# Editing a minibinder against an IrrE N-terminal-like protein

The surface covered by the binder ran along two strands of the target and the loop between them, then across to a histidine- and glutamate-bearing helical patch and a tyrosine-rich loop. The target was an IrrE N-terminal-like domain-containing protein from Ethanoligenens harbinense, possibly a single domain of it, and the binder was a 73-residue minibinder. All structures and binding changes here were predicted by computation, and none was observed experimentally.

Target sequence: MTPLEYFLQKAADNGISVYELSLENIQSMIADLKDMDPAICLSSSGIFSSQEAAESMAHELGHFFTGTYYDSPYCANNRGKMEHQANIWMVKELLPVASIRKALKDGCREYWEIAEYCNCTEHLLETAIQIYRQKGLL

Starting binder: QKIKKIDLSKEEIKEIYRSMPPEFREFIEKFVKNGKKFNVHIHPIDDDDDDEAEQIILAAIQLFVAFYREKLQ

Computed backbone of the complex, before any changes:
Amino acid sequence: MTPLEYFLQKAADNGISVYELSLENIQSMIADLKDMDPAICLSSSGIFSSQEAAESMAHELGHFFTGTYYDSPYCANNRGKMEHQANIWMVKELLPVASIRKALKDGCREYWEIAEYCNCTEHLLETAIQIYRQKGLL
Amino acid sequence: QKIKKIDLSKEEIKEIYRSMPPEFREFIEKFVKNGKKFNVHIHPIDDDDDDEAEQIILAAIQLFVAFYREKLQ
């Protein structure tokens, strides 16, 4: 099962519909709107690979499972905390700390080396390292 | 388990929006007004300060059209 297939199944198991839309300047979004099923929308113009789609799915599912929905002026002061909570969920799903430790043990040193070893984007790796260092796990 | 593709042009979206009954148009306007009070989360591709309201409106119309068409089939 590919990572994308895994997260599509996780969405289906939770009643979340997944759409591909033309979303200018938006990579993805999640909506849990009154009178509609929860939906994840992926940008047809901003996502070009299965890897990018899987990471976007994991991020939006992170918001779903942590309950960190926002888009209000009131939430603007807490947006960083809400993104952080969603990112913790995403990172634990996509890039367990043991995978990073194994890359380091096997001699990877540069971010690009670790990202290649772990089969993830450098952006995801940077996010994961920041989280795990804050938790004292790296 | 499948990604549902919505293949509508900007012109088709505008036509659907103009042709829908007024109560549905009012619903979409409430959705846009109250989008920050509902569980809507947007991840922009860039850190640009694009017109977020317009992006929310376009996404909302497409999503509503998808649900509306499914419910009526």
């Amino acid at each position: 099962m590919t990572p994308l297939e895994y997260f599509l199944q996780k969405a289906a198991d939770n009643g979340i519909s997944v759409y591909e839309l033309s979303l200018e300047n938006i990579q993805s979004m999640i909506a849990d709107l009154k009178d509609m099923d929860p939906a994840i929308c992926l940008s047809s113009s901003g996502i070009f690979s299965s890897q990018e789609a899987a990471e976007s799915m994991a991020h939006e599912l992170g918001h779903f499972f942590t309950g960190t929905y926002y888009d209000s002026p009131y939430c603007a002061n807490n947006r960083g905390k809400m993104e952080h909570q969603a990112n913790i969920w995403m990172v634990k799903e996509l890039l367990p700390v043991a995978s990073i430790r194994k890359a380091l043990k096997d001699g990877c040193r540069e971010y690009w080396e670790i990202a290649e070893y772990c089969n993830c984007t450098e952006h995801l790796l940077e996010t994961a390292i920041q989280i795990y260092r804050q938790k004292g796990l790296l | 388990q499948k990604i549902k593709k919505i293949d509508l042009s900007k012109e088709e979206i505008k036509e659907i929006y103009r042709s829908m009954p007024p109560e549905f148009r009012e619903f979409i306007e409430k959705f846009v007004k109250n989008g920050k009070k509902f569980n809507v989360h947007i991840h922009p591709i860039d850190d640009d300060d694009d017109d977020e309201a317009e992006q929310i409106i376009l996404a909302a119309i497409q999503l509503f059209v998808a649900f509306y068409r499914e419910k009526l089939q």

At the start, the binder's N-terminal loop lay along target V18 to L21, its strand paired with target Q27 to I30, and its third helix covered target Y19, M29 and M36. Each mutant was built on and compared with the reference, the best design up to that point.

## Mutant 1: P44F

Predicted binding verdict for P44F: improved. At the end of the binder's strand, proline had only grazed target N25, I26 and Q27, whereas phenylalanine settled against I26. Binder D46 and Q55 also gained hydrogen bonds to target N25. A larger hydrophobic side chain and a less constrained backbone probably suited this loop. The mutant became the reference.

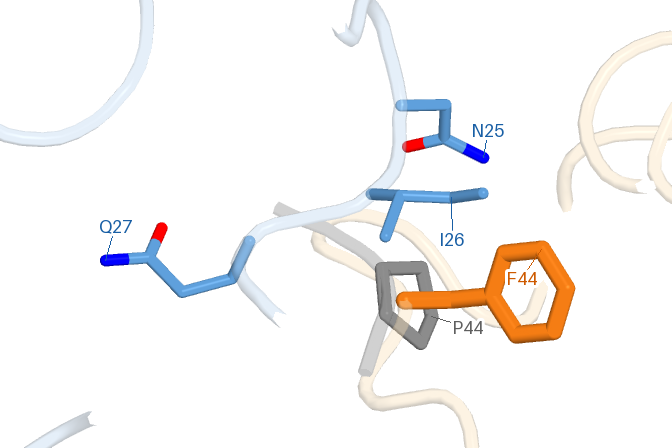
P44F beside target N25, I26 and Q27, with the old side chain gray, the new one orange and target residues blue. The close-ups each come from a single predicted structure, whose polar contacts are dashed; the text goes by what most predictions agree on, which may be fewer bonds.

## Mutant 2: I45P

As a result of I45P, predicted affinity was lost. Binder I45, just past the strand, had made a backbone hydrogen bond with target N25 and rested against N25, I26 and Q27. The mutant could not be placed reliably, so its contacts were unknown. Proline lacks an amide hydrogen and restricts the backbone, either of which could have disturbed the pairing. The edit was dropped.

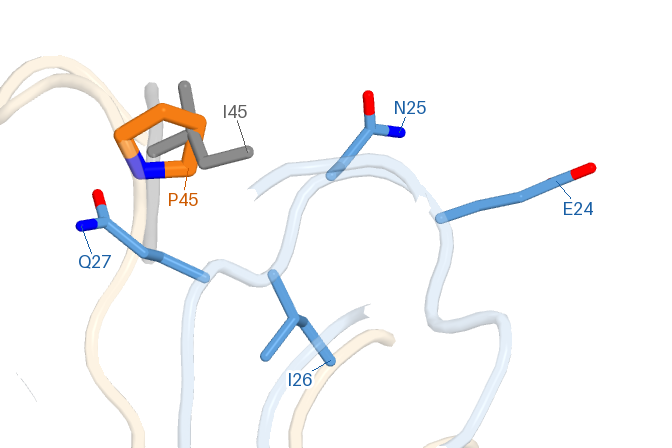
I45P with target E24, N25, I26 and Q27.

## Mutant 3: K4A/I56F

For the binder carrying K4A/I56F, modelled association was on par with the reference. In the N-terminal loop, A4 kept the backbone bonds to target V18 and E20 and the contact with Y19, suggesting that the main chain did the work there. In the third helix, I56 had hardly reached target I26, while F56 met S72 and P73. Binder K36 lost its backbone bond to target D71. Neither edit was kept.

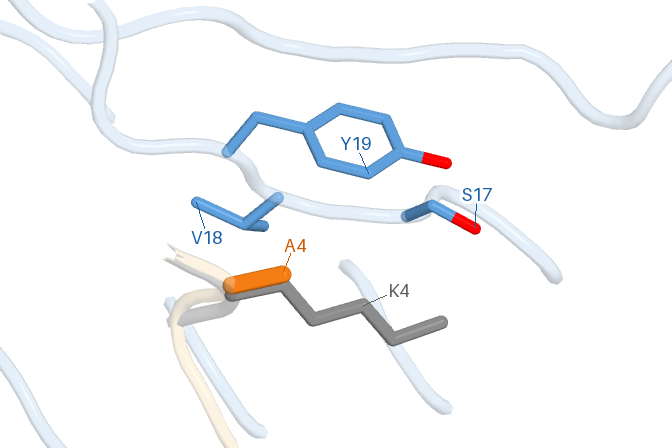
K4A with target S17, V18 and Y19.

## Mutant 4: H43D

Computed binding under H43D was impaired. This binder strand position retained its backbone bonds to target Q27 and S28, and aspartate added hydrogen bonds to S28 and H59. However, it gave up histidine's side-chain contact with Q27 and put a negative charge near target E60 and E83. Repulsion and lost packing plausibly outweighed the new bonds, and the reference stood.

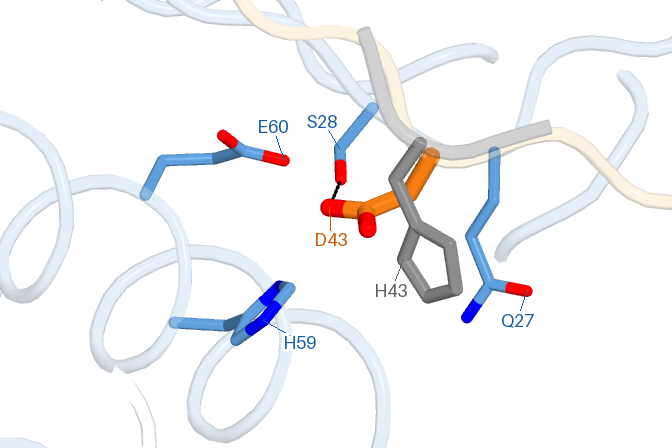
H43D with target Q27, S28, H59 and E60.

## Mutant 5: Q1S/I45K

Per the model, Q1S/I45K probably left recognition of the target intact. At the binder's N-terminus, serine largely gave up glutamine's contact with target L8 and Q9. Binder K45 preserved the backbone bond to target N25 and the packing along N25 to Q27, and added hydrogen bonds to target E24 and S45. Lysine's aliphatic stem seemed able to stand in for isoleucine, but the pair was not carried forward.

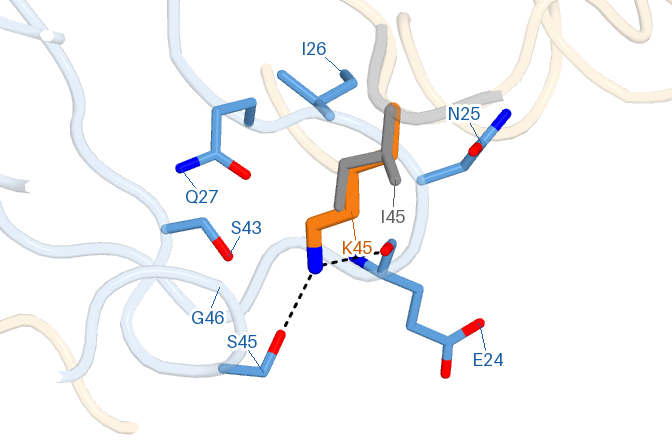
I45K with target E24 to Q27, S43, S45 and G46.

## Mutant 6: K5N/G35S

The K5N/G35S variant was expected to lose affinity. In the binder's N-terminal loop, K5 had formed a salt bridge with target E20, which the shorter, neutral asparagine scarcely reached. In the loop before the binder's strand, G35 and S35 were both marginal to target D71, but neighboring K36 lost its backbone bond to that residue. Either the missing charge pair or an altered loop could have been responsible. Both edits were discarded.

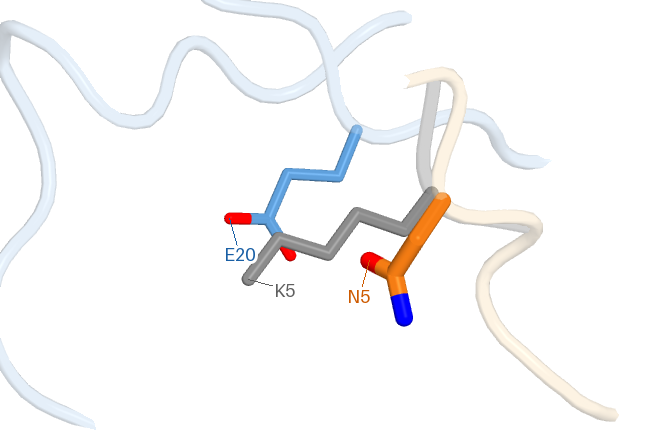
K5N with target E20.

## Mutant 7: H41S

Predicted binding verdict for H41S: worsened. From the binder's strand, histidine had hydrogen-bonded to target E60, H63 and E83. Serine kept the backbone pairing with target I30 and contact with H63 and Y70, but traded that polar network for a bond to the backbone of T68. It was probably too short to span the site, and H41 was retained.

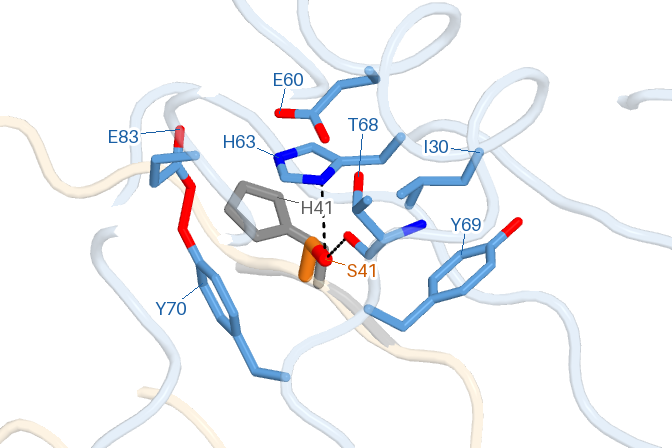
H41S with target I30, E60, H63, T68, Y69, Y70 and E83.

## Mutant 8: I6H/D7N

As a result of I6H/D7N, predicted affinity rose by a large margin. In the binder's N-terminal loop, position 6 kept its backbone bond with target E20, while its side-chain contact moved from L21 to Y19. Binder D7 had lacked any stable contact, but N7 hydrogen-bonded to target E20, S22 and S44. Replacing an acid with an amide that can donate hydrogen bonds made chemical sense beside E20, although the two contributions were not separated. This mutant became the reference.

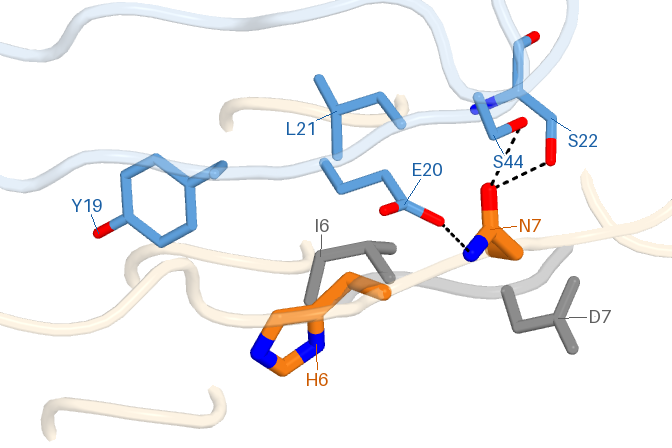
I6H/D7N with target Y19, E20, L21, S22 and S44.

## Mutant 9: I42V/F64I

For the binder carrying I42V/F64I, modelled association was favored over the reference. On the binder's strand, valine touched target I26 and M29 as isoleucine had. In the third helix, I64 reached target L33, where F64 had made no lasting contact. Binder V40 gained a backbone bond with target Y70, and binder E52 a salt bridge with target R79. The smaller side chains may together have let the surfaces fit more closely. Both were carried into the new reference.

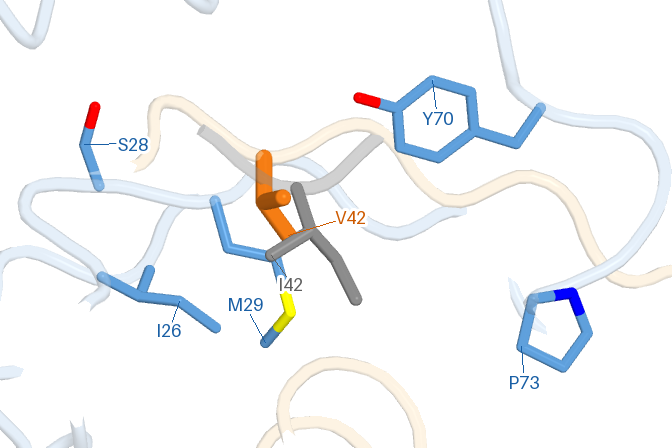
I42V with target I26, S28, M29, Y70 and P73.

## Mutant 10: F67M/E70D

Computed binding under F67M/E70D was severely impaired. Near the end of the binder's third helix, F67 had leaned on target M36, and methionine reached Y19 and A39 as well. Binder D70 hydrogen-bonded to target Y19, which E70 had only brushed. These local gains did not explain the result. The loss of binder N7's bonds to target E20 and the S22 backbone was a possible cause. The pair was rejected.

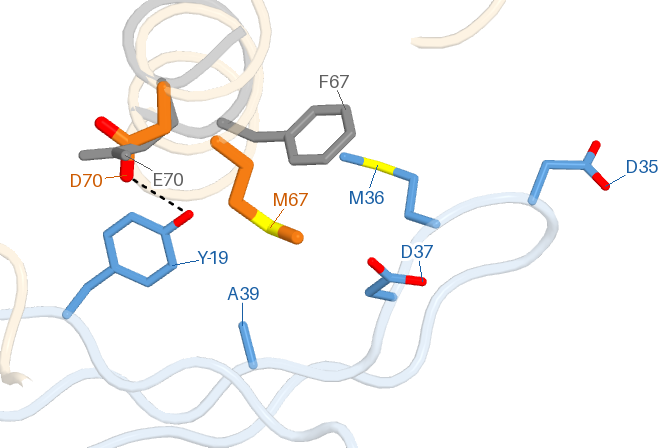
F67M/E70D with target Y19, D35, M36, D37 and A39.

## Mutant 11: H6Y/Q55N

Per the model, H6Y/Q55N probably impaired recognition. Binder Y6 reproduced histidine's contacts with target Y19 and E20. In the third helix, shortening Q55 to asparagine replaced a hydrogen bond to target N25 with a contact to E24, and binder A59 and Q62 both let go of target L23. The hold on this target loop appeared looser, but neither edit could be singled out. The reference was unchanged.

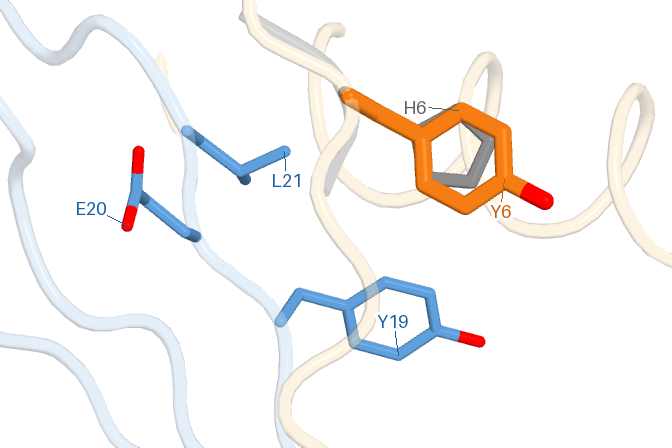
H6Y with target Y19, E20 and L21.

## Mutant 12: I45P

The I45P variant, built on the current reference, was expected to lose affinity. This time its pose could be read: binder P45 still touched target N25 and I26, but lacked the backbone bond to N25 and the contact with Q27. Binder F44, D46 and Q55 also lost their interactions with N25. Proline thus seemed to unfasten its neighbors too, and it was set aside.

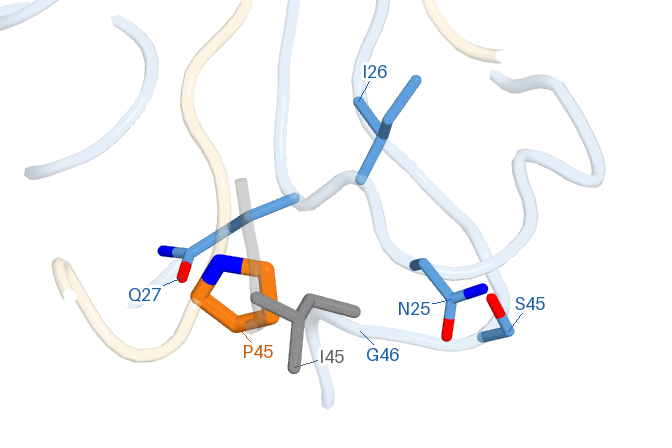
I45P with target N25, I26, Q27, S45 and G46.

## Mutant 13: H6Y/V40K

Predicted binding verdict for H6Y/V40K: much worsened. No trustworthy pose emerged. In the reference, binder H6 lay along target Y19 and E20, while strand residue V40 sat against M29 and A31 and made a backbone bond with Y70. Since H6Y had still allowed a pose in mutant 11, suspicion fell on the long, charged lysine entering a hydrophobic site, though it was not tested alone. Neither edit was kept.

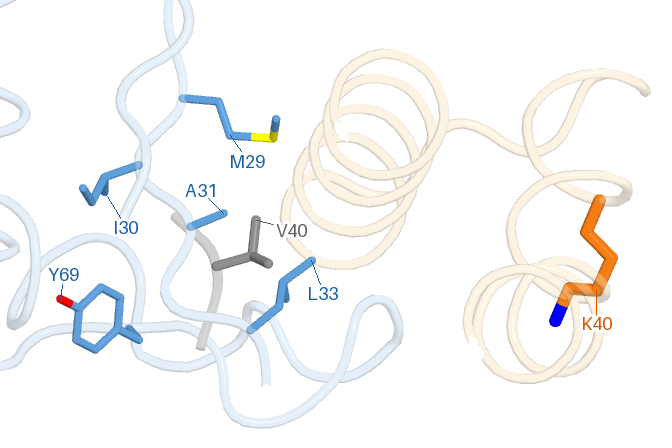
V40K, with the variant laid onto the earlier design's pose, near target M29, I30, A31, L33 and Y69.

## Mutant 14: H6Y/H43D

As a result of H6Y/H43D, predicted affinity fell. Binder Y6 again kept the contacts with target Y19 and E20. Binder D43 held its backbone pairing and its contact with target H59, but no longer packed against Q27. This agreed with mutant 4, although the tyrosine could have contributed. The reference stood.

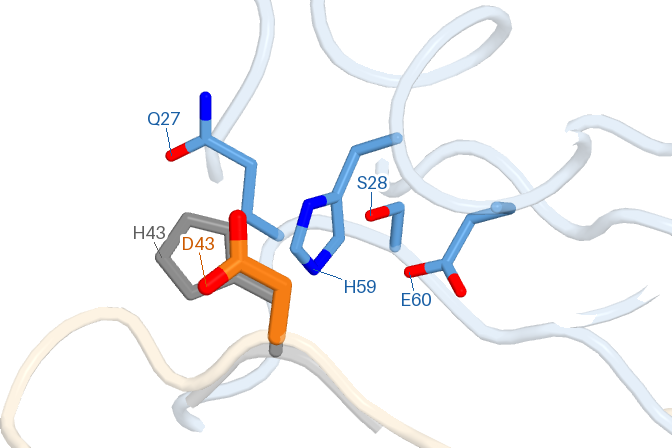
H43D with target Q27, S28, H59 and E60.

## Mutant 15: H6Y

For the binder carrying H6Y alone, modelled association was disfavored relative to the reference. Contacts with target Y19 and E20 were unchanged. Elsewhere, binder E70 gained a hydrogen bond to target Y19 and binder A59 lost touch with target L23, which offered no clear explanation. H6 was kept, and tyrosine's own cost meant that mutants 11 and 14 could not be blamed simply on their other edits.

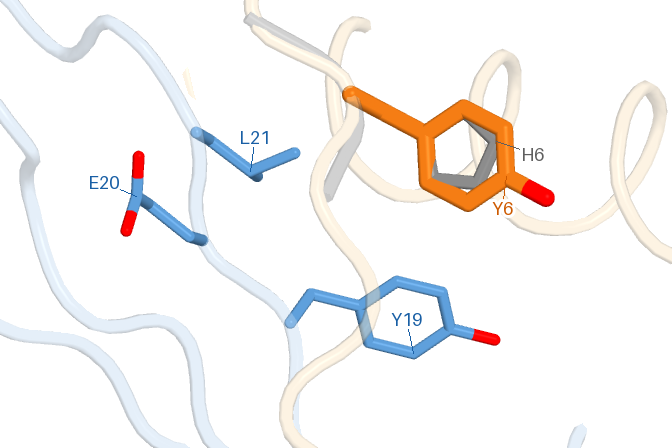
H6Y with target Y19, E20 and L21.

## Mutant 16: K2L/I45P

Computed binding under K2L/I45P was impaired. Near the binder's N-terminus, K2 had only skimmed target V18, whereas leucine found a hydrophobic partner in target L8. Binder P45 again lacked the backbone bond to target N25, and binder F44, D46 and Q55 lost N25 as well. Any benefit from leucine apparently failed to offset the proline, and both were dropped.

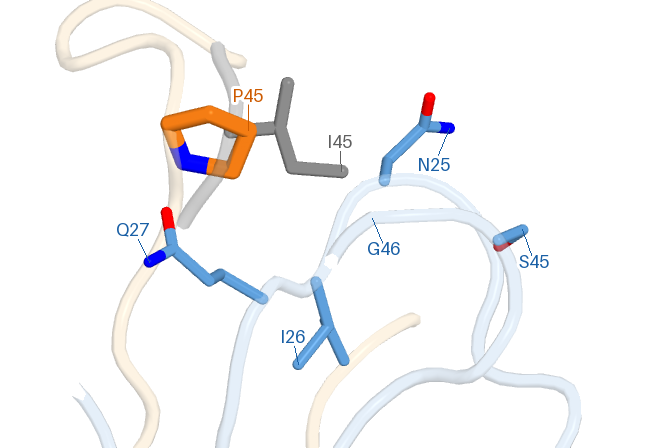
I45P with target N25, I26, Q27, S45 and G46.

## Mutant 17: H6A/F38M

Per the model, H6A/F38M probably weakened recognition. Binder A6 kept the backbone bond to target E20 but no longer reached Y19. In the loop leading into the binder's strand, F38 had spread across target Y70, D71, S72 and P73, while methionine made no persistent contact. Each edit removed a ring that had covered target surface, so either could have mattered. The reference was retained.

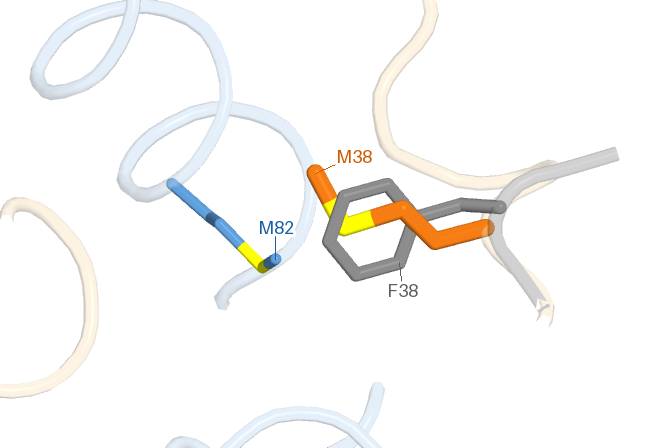
F38M near target M82, with the old binder laid onto the new pose.

## Mutant 18: I45T/A59F

The I45T/A59F variant was expected to lose a great deal of affinity. Binder T45 kept isoleucine's backbone bond and packing along target N25 to Q27, and added a hydrogen bond to the N25 backbone. In the third helix, A59 had fitted against target L23 and M29, whereas F59 met I26 and M29. Binder F44, D46 and Q55 all lost N25. The bulky ring may have displaced the target loop, but a cost from threonine could not be excluded. The pair was discarded.

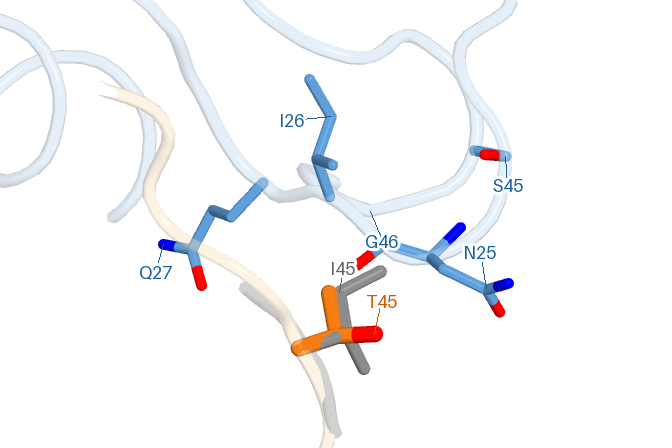
I45T with target N25, I26, Q27, S45 and G46.

## Mutant 19: K5Y/N39A

Predicted binding verdict for K5Y/N39A: greatly worsened. Binder Y5 still lay against target E20, though without lysine's positive charge. Just before the binder's strand, A39 kept asparagine's backbone bond with target D32 and its contacts with D32 and Y69. The edited sites therefore explained little. As in mutant 10, binder N7 lost its bonds to target E20 and the S22 backbone, which may have mattered more. Neither edit was adopted.

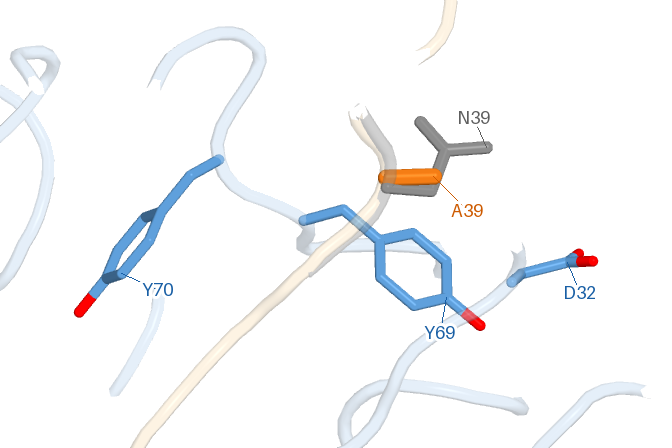
N39A with target D32, Y69 and Y70.

## The final design

The best design overall was mutant 9, carrying I6H/D7N/I42V/P44F/F64I. It was predicted to bind far better than the start, with a confidently modelled interface.

Final binder: QKIKKHNLSKEEIKEIYRSMPPEFREFIEKFVKNGKKFNVHVHFIDDDDDDEAEQIILAAIQLIVAFYREKLQ

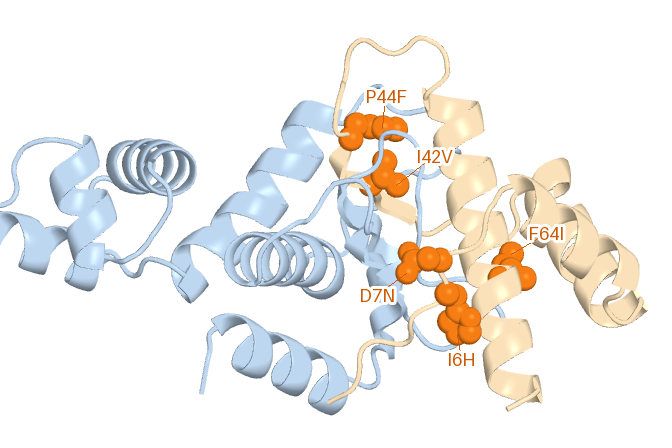
The whole final complex, with the target pale blue, the binder pale orange and side chains that differ from the start shown as orange spheres.

## What the predictions favored at this target

The predictions favored backbone pairing along two stretches: binder positions 4 and 6 with target V18 and E20, and binder positions 39, 41, 43 and 45 with target D32 through N25. In the first stretch, the best combination was H6 beside target Y19 and a neutral N7 bonding to target E20, S22 and S44. Both mutants that lost N7's hold on E20 fared far worse, as did, less severely or equally, those replacing binder K5, always alongside another edit.

Along the binder's strand, the preferred side chains alternated. Hydrophobic V40, V42 and F44 covered target A31, M29 and I26, while H41 and H43 faced the polar patch around target H59 and H63. Binder F38 covered the target's Y70 to P73 loop. In the third helix, the best design had Q55 reaching target N25, a small A59 against L23 and M29, and I64 against L33.

The predictions argued against proline at binder position 45, aspartate at 43, serine at 41 and tyrosine at 6. Lysine at 40 and phenylalanine at 59 were also suspect, on the evidence of paired edits only. New local contacts were a poor guide to predicted binding when the bonds to target E20 or N25 were lost.